# Mutating a minibinder against a STAS domain-containing protein

The target is a STAS domain-containing protein from Planctomycetota.

Target sequence: MLAIAPGWELEVDRGPGWLLAKLKSGDVNASDTPPLADELWSMLERHFVYRVVLDLDEIELLHSYLLGQLVLLDKRVREHGGMMRLCGLSSFNQRVLRLHGLDVRFPTYGDLEEAVMGFSRKPR

Starting binder sequence: DKLLQRYIQIDLRHLGRLFRRYRDRKASDDDDDEDAEDIKDFIVAAFKAVLDLISELLASSGSSSELRALARRARRYYREFLEALR

The two are predicted to dock like this:
């Protein structure tokens, strides 16, 4: 468990070829500006892994600041030949992604196992 | 939809803070920050998405005084942000 800002924590595990992270938000007084991209990037570099699954099942509202952090992290991991996958999104937060035009950019899955396996790939 | 209106209220607060962070960085910032440019483009897109959603709610569910006030605040923030961009 890693505290990354007031009211924000990352629960991080190592999977086969992946960093598995769950973002936790503990109260209404949580910081408006958690440095999610920088903190996850530091963990990726520390583990020499550039493939990350971010579990968002505890996030009630995926507001624009958080989405901006995901955009920054996605750019950074792609620049290093990696990728970011999301899982655990509520139907409302899935709608939020679509409203921002990010649903195609961020591969999303039902849970961690599906995200690691990549079962949502489109046929060719 | 009450859930969508709640989302807009919360998101607009976070967009406002993101805008102020960007503006403050520009006033004292190093111009070589490529991450700042990505954030700028995202902020523009996010404001447009919020304004489109508010317009949709005004058209479909009628205009409450709260929703109209939210629309005015969102439009004001967007103008201020665009002026900061030049």
């Amino acid at each position: 468990m890693l505290a990354i800002a007031p009211g924000w924590e990352l629960e991080v595990d190592r999977g086969p070829g992946w960093l598995l992270a769950k973002l936790k938000s503990g109260d209404v007084n949580a910081s408006d500006t958690p440095p999610l991209a920088d903190e996850l990037w530091s963990m990726l570099e520390r583990h020499f892994v550039y493939r990350v699954v971010l579990d968002l099942d505890e996030i009630e509202l995926l507001h624009s600041y958080l989405l901006g952090q995901l955009v920054l992290l996605d750019k950074r991991v792609r620049e290093h030949g990696g990728m970011m996958r999301l899982c655990g999104l509520s139907s409302f937060n899935q709608r939020v992604l679509r409203l921002h035009g990010l649903d195609v950019r961020f591969p999303t899955y039902g849970d961690l196992e599906e995200a690691v396996m990549g079962f949502s790939r489109k046929p060719r | 939809d009450k859930l969508l209106q709640r989302y807009i209220q919360i998101d607009l607060r976070h967009l406002g803070r993101l805008f102020r962070r960007y503006r403050d960085r520009k006033a004292s910032d190093d111009d070589d920050d490529e991450d700042a440019e990505d954030i700028k483009d995202f902020i523009v897109a996010a404001f447009k998405a919020v304004l489109d959603l508010i317009s949709e709610l005004l058209a479909s569910s009628g205009s409450s005084s709260e929703l109209r006030a939210l629309a005015r605040r969102a439009r004001r923030y967007y103008r201020e942000f665009l002026e900061a961009l030049r």

Every structure and effect described here is predicted, and none comes from a measurement.

## Trial 1: Tyr7 to Ile

Mutating Tyr7 to Ile in the binder's first helix lowers predicted affinity relative to the starting design, our initial reference. The tyrosine lies against the target's Leu61, Phe92 and Val96 and hydrogen-bonds to its His100. The isoleucine variant cannot be placed reliably on the target, so its contacts are unknown. A shorter, branched side chain probably fails to cover the hydrophobic patch that the ring spans. Tyr7 stays.

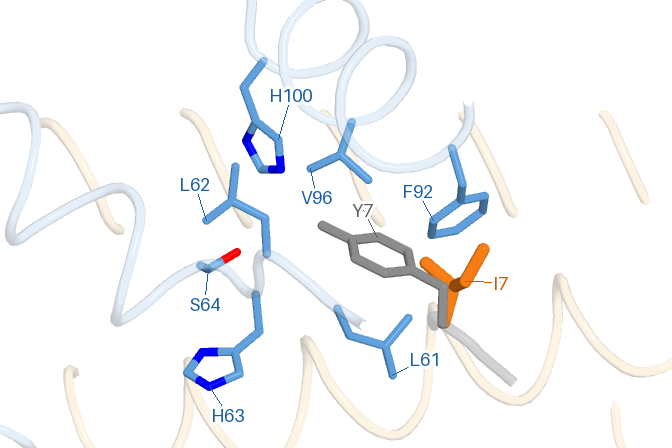
Tyr7 to Ile is overlaid on the earlier design's pose, with the old side chain gray, the new one orange and target residues, including Leu61, Phe92, Val96 and His100, blue. These views use one predicted model apiece and draw its polar contacts as dashes; the text counts only contacts that most of the models share.

## Trial 2: Leu4 to Asn

With Leu4 changed to Asn, the binder far outperforms the reference in silico. Leucine rests against target Arg95, whereas asparagine hydrogen-bonds to it, and a polar amide plausibly suits this charged neighbor better.

The rest of the first helix also adjusts, which may contribute to the gain. Binder Tyr7 and Ile10 now touch target His63, and binder His14 reaches target Tyr65. Meanwhile Tyr7 gives up its hydrogen bond to target His100, and Ile10 leaves target Leu61. The Asn4 variant becomes the reference.

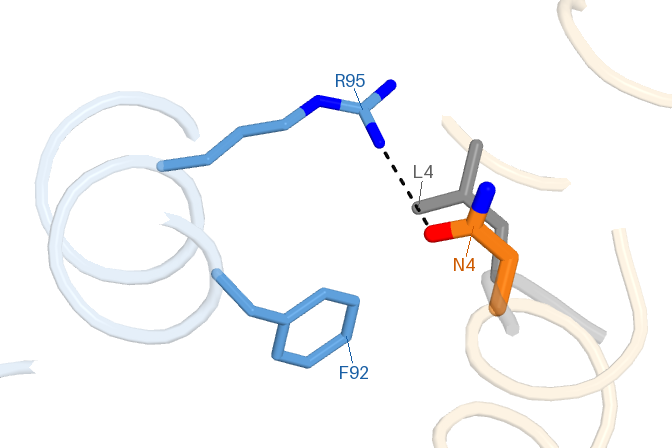
Leu4 to Asn is shown beside target Phe92 and Arg95.

## Trial 3: Asp35 to His

The predicted effect of Asp35 to His, in the binder's second helix, is negative. Both side chains touch target Leu72, but only aspartate forms a salt bridge with target Arg76. Histidine lacks the negative charge, which is the likely cause, although binder Phe42 also loses contact with target His100. The reference keeps Asp35.

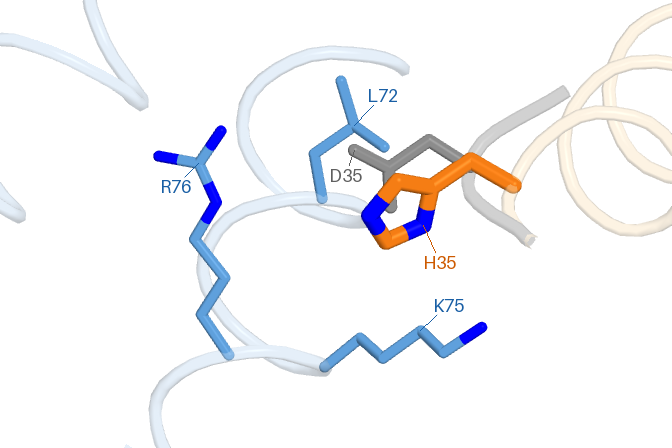
Asp35 to His is shown with target Leu72, Lys75 and Arg76.

## Trial 4: Asp11 to Met

Changing Asp11 to Met is predicted to destabilize the complex. The aspartate hydrogen-bonds to both the backbone and the side chain of target Ser64. Methionine spreads across the target's His63, Ser64 and His100, but bonds to Ser64 only through its own backbone. Elsewhere, binder Ile10 regains target Leu61, while binder Tyr7 and Phe42 lose target His63 and Val71, respectively. Broader contact apparently cannot replace a well-placed carboxylate, and Asp11 is retained.

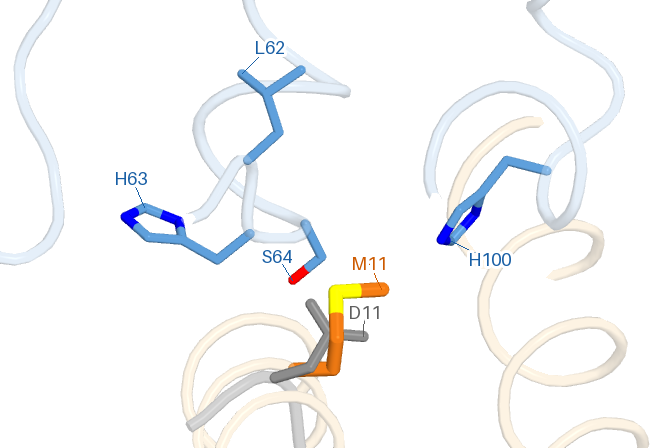
Asp11 to Met appears among target Leu62, His63, Ser64 and His100.

## Trial 5: Phe42 to Tyr

Predicted affinity falls sharply when Phe42 is mutated to Tyr. This second-helix ring nestles among the target's Ser64, Leu67, Gly68, Val71 and His100. Tyrosine keeps those neighbors and adds hydrogen bonds to the Ser64 backbone and to His100. Binder Tyr7 also recovers its bond to His100, while binder Asp35 loses touch with target Leu72.

These contacts do not explain so large a loss. One possibility is that the site is too snug for a hydroxyl, or that stripping water from it costs more than the new bonds repay. Phe42 stays.

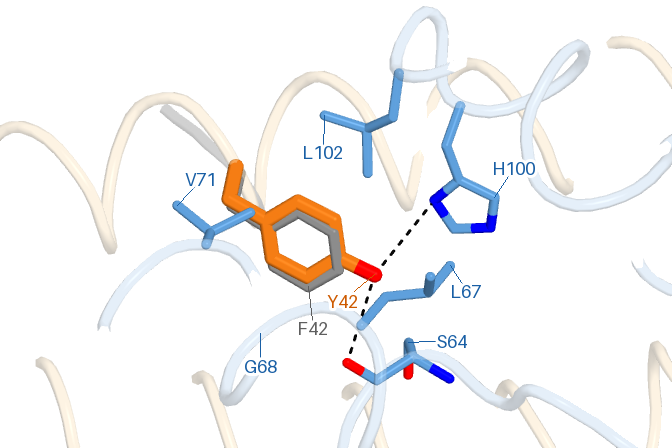
Phe42 to Tyr is drawn with target Ser64, Leu67, Gly68, Val71 and His100.

## Trial 6: Glu34 to Val

Glu34 to Val leaves predicted affinity about where it was. The glutamate, on the second helix, has no lasting contact with the target, while valine leans against target Lys75. Touching a flexible lysine seems to be worth little here, and the mutation is not carried forward.

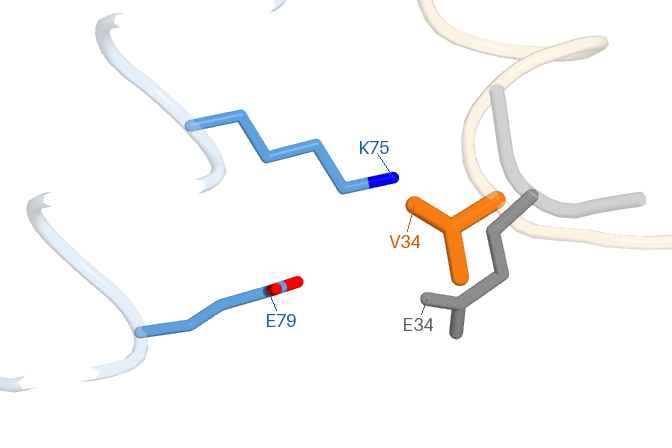
Glu34 to Val is shown near target Lys75 and Glu79.

## Trial 7: His14 to Tyr

The His14 to Tyr variant underperforms the reference in silico. Either ring sits against the target's Asp32, His63 and Tyr65, but histidine hydrogen-bonds to His63 and tyrosine to Asp32. Along the same helix, binder Asn4 loses its bond to target Arg95, and binder Ile10 parts from His63. The larger ring may nudge the first helix out of its preferred position. His14 is kept.

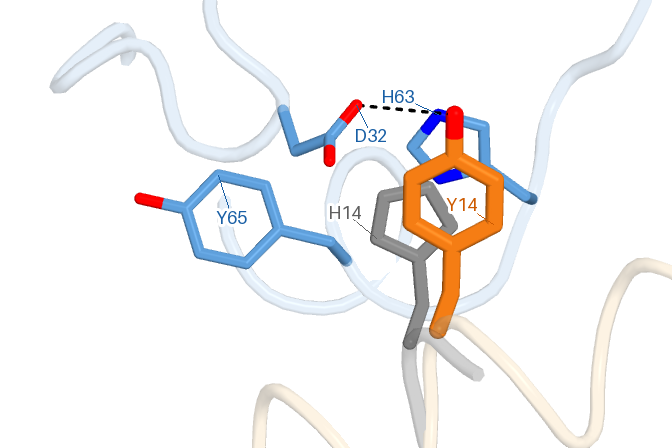
His14 to Tyr appears with target Asp32, His63 and Tyr65.

## Trial 8: Tyr7 to Lys

Mutating Tyr7 to Lys has a negative predicted effect. In the current reference, the tyrosine contacts the target's Leu61, His63, Phe92 and Val96 and hydrogen-bonds to its Leu62 backbone. Lysine keeps only Leu61 and Val96, and bonds to target His100 instead. Binder Leu3 picks up target Glu60, but binder Asn4 loses its bond to target Arg95, and binder Leu18 leaves target Ser64 and Tyr65. Like isoleucine, lysine seems a poor substitute for a broad aromatic face, so the reference stands.

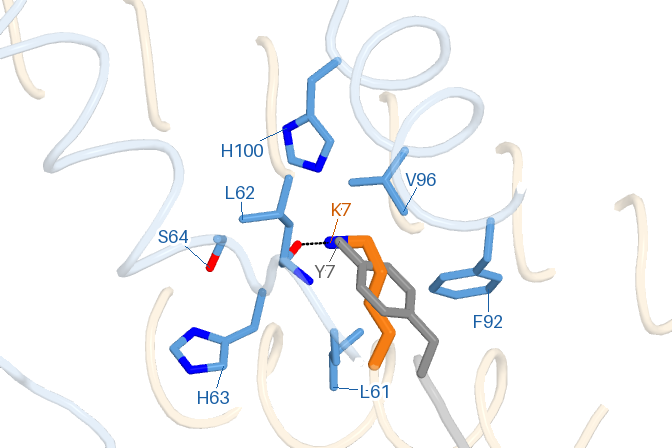
Tyr7 to Lys is shown with target residues including Leu61, Leu62, Phe92, Val96 and His100.

## Trial 9: Leu18 to Met

When Leu18 is changed to Met, predicted affinity rises. Both side chains reach from the first helix to target Ser64 and Tyr65, so the contacts alone offer no explanation. Unbranched, flexible methionine may simply fit more closely against the tyrosine ring. Met18 joins Asn4 in the new reference.

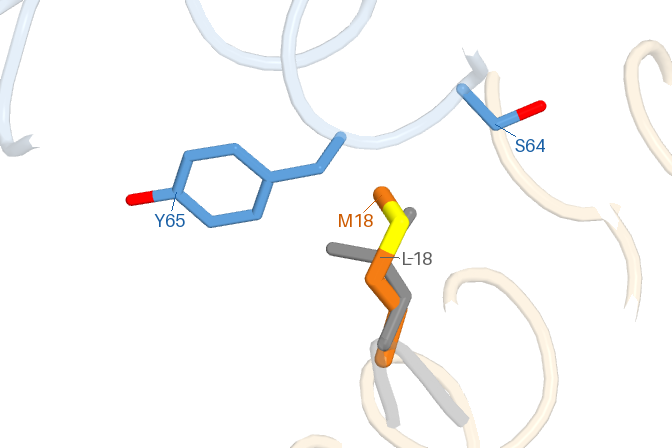
Leu18 to Met is drawn beside target Ser64 and Tyr65.

## Trial 10: Ala27 to Glu

The predicted effect of Ala27 to Glu is roughly neutral. Neither residue makes a persistent contact with the target, so the added charge presumably has no partner across the interface. The reference keeps Ala27.

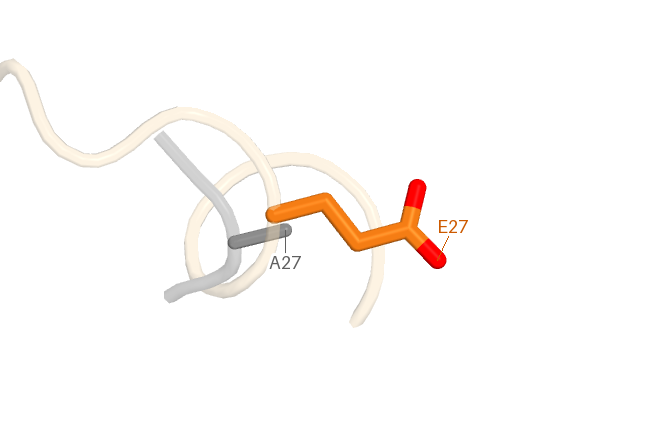
Ala27 to Glu is shown with no target residue near enough to draw.

## Trial 11: Tyr7 to Pro

Tyr7 to Pro is predicted to destabilize the complex severely, and no dependable binding arrangement emerges. The mutation removes the ring that covers the target's Leu61, His63, Phe92 and Val96, along with the hydroxyl available to its Leu62 backbone. Proline also lacks the backbone NH used in helical hydrogen bonding. Distortion of the first helix could explain why this loss is larger than those with isoleucine or lysine. Tyr7 again stays.

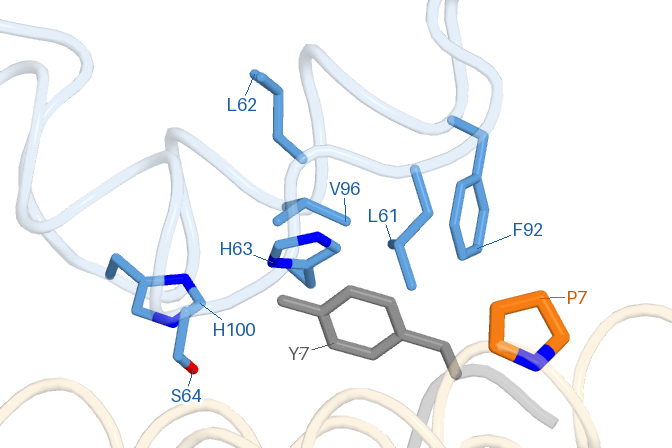
Tyr7 to Pro appears with target residues including Leu61, His63, Phe92 and Val96.

## Trial 12: Ala45 to Val

The Ala45 to Val variant outperforms the reference in silico. Alanine, about a helical turn from binder Phe42, only grazes target His100, whereas valine sits firmly against it. The added methyl groups probably fill a small gap, outweighing the contact that Phe42 loses with target Leu102. The reference now carries Asn4, Met18 and Val45.

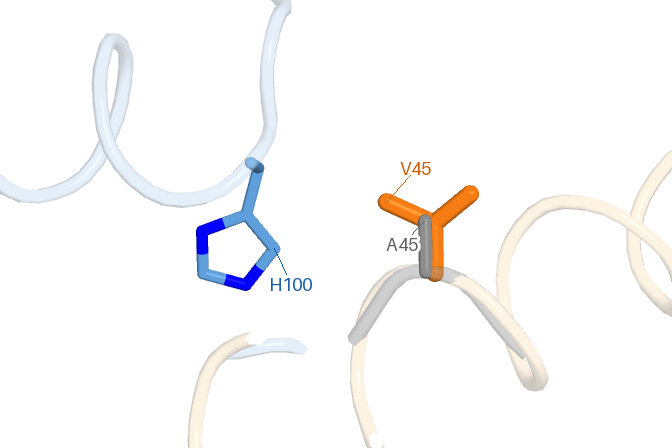
Ala45 to Val is shown next to target His100.

## Trial 13: Asp11 to Arg

With Asp11 mutated to Arg, predicted affinity falls steeply. The variant's position on the target is too uncertain for contacts to be assigned. Arginine is much longer than aspartate and opposite in charge, and its side chain cannot accept hydrogen bonds from target Ser64. Together with the methionine result, this suggests that the site needs a compact acceptor. Asp11 remains.

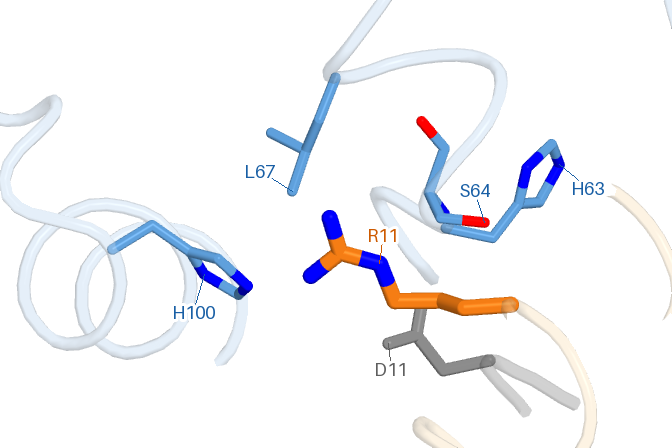
Asp11 to Arg is drawn with target His63, Ser64, Leu67 and His100.

## Trial 14: Glu56 to Asp

Changing Glu56 to Asp makes little difference in silico. Glutamate forms a salt bridge from the second helix to target Arg95, while the shorter aspartate holds no regular target contact. Elsewhere, binder Arg6 comes to touch target Leu61. Either the bridge contributes little, as is common for exposed ion pairs, or the new contact offsets its loss. Glu56 is kept.

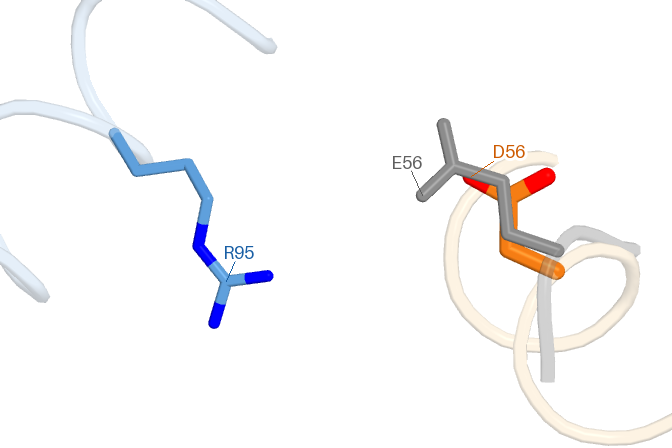
Glu56 to Asp appears near target Arg95.

## Trial 15: Asp38 to Lys

Mutating the binder's Asp38 to Lys is predicted neither to stabilize nor to destabilize the complex appreciably. Aspartate touches target Lys75 and forms a salt bridge with it. Lysine loses the bridge and approaches the like charge of target Arg105, but lies along the target's Val71, Leu72 and Lys75. Binder Asp35 takes over the pairing with Lys75, while binder Tyr7 loses its bond to the target's Leu62 backbone. Gains and losses may cancel, and the reference is unchanged.

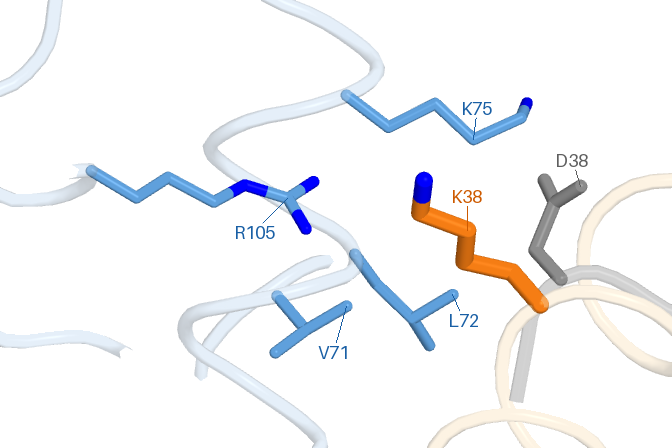
Asp38 to Lys is shown with target Val71, Leu72, Lys75 and Arg105.

## Trial 16: Asp38 to Glu

Predicted affinity holds roughly steady when the binder's Asp38 is changed to Glu. The longer side chain contacts the target's Val71, Leu72 and Lys75, and its salt bridge moves from Lys75 to target Arg105. Since aspartate, lysine and glutamate fare alike, no particular charge pairing seems essential at this position. Asp38 stays.

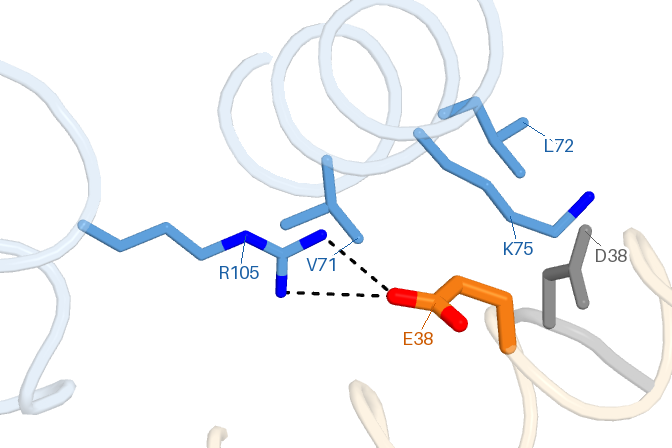
Asp38 to Glu is drawn with target Val71, Leu72, Lys75 and Arg105.

## The final design

The best design combines Leu4 to Asn, Leu18 to Met and Ala45 to Val. It far outperforms the starting design in silico, and its interface is predicted with confidence.

Final binder sequence: DKLNQRYIQIDLRHLGRMFRRYRDRKASDDDDDEDAEDIKDFIVVAFKAVLDLISELLASSGSSSELRALARRARRYYREFLEALR

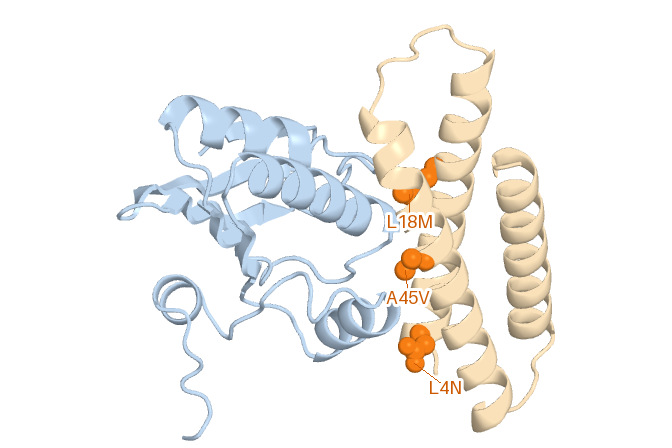
The whole final complex is shown with the target pale blue, the binder pale orange and the side chains that differ from the start as orange spheres.

## What this target wants from a binder

On the binder's first helix, the predictions favor tyrosine at position 7, covering the target's Leu61, His63, Phe92 and Val96, and a short carboxylate at position 11, bonded to target Ser64. Near target Tyr65, they prefer histidine to tyrosine at binder position 14 and flexible methionine to leucine at 18. Polar asparagine at position 4 brings the largest predicted gain, although its bond to target Arg95 is absent from the final model and may not be the whole reason.

On the second helix, the predictions favor phenylalanine at position 42, against the target's Leu67, Gly68 and Val71. They also favor a modest hydrophobic side chain, valine, at 45 against target His100, and an acidic one at 35 facing target Arg76. Binder positions 27, 34, 38 and 56 tolerate the mutations tried without clear benefit.

The predictions argue against removing the ring at binder position 7, especially with proline, and against long or positive side chains at 11, a larger ring at 14, loss of the charge at 35 and a ring hydroxyl at 42. Extra contacts or hydrogen bonds alone do not ensure higher predicted affinity.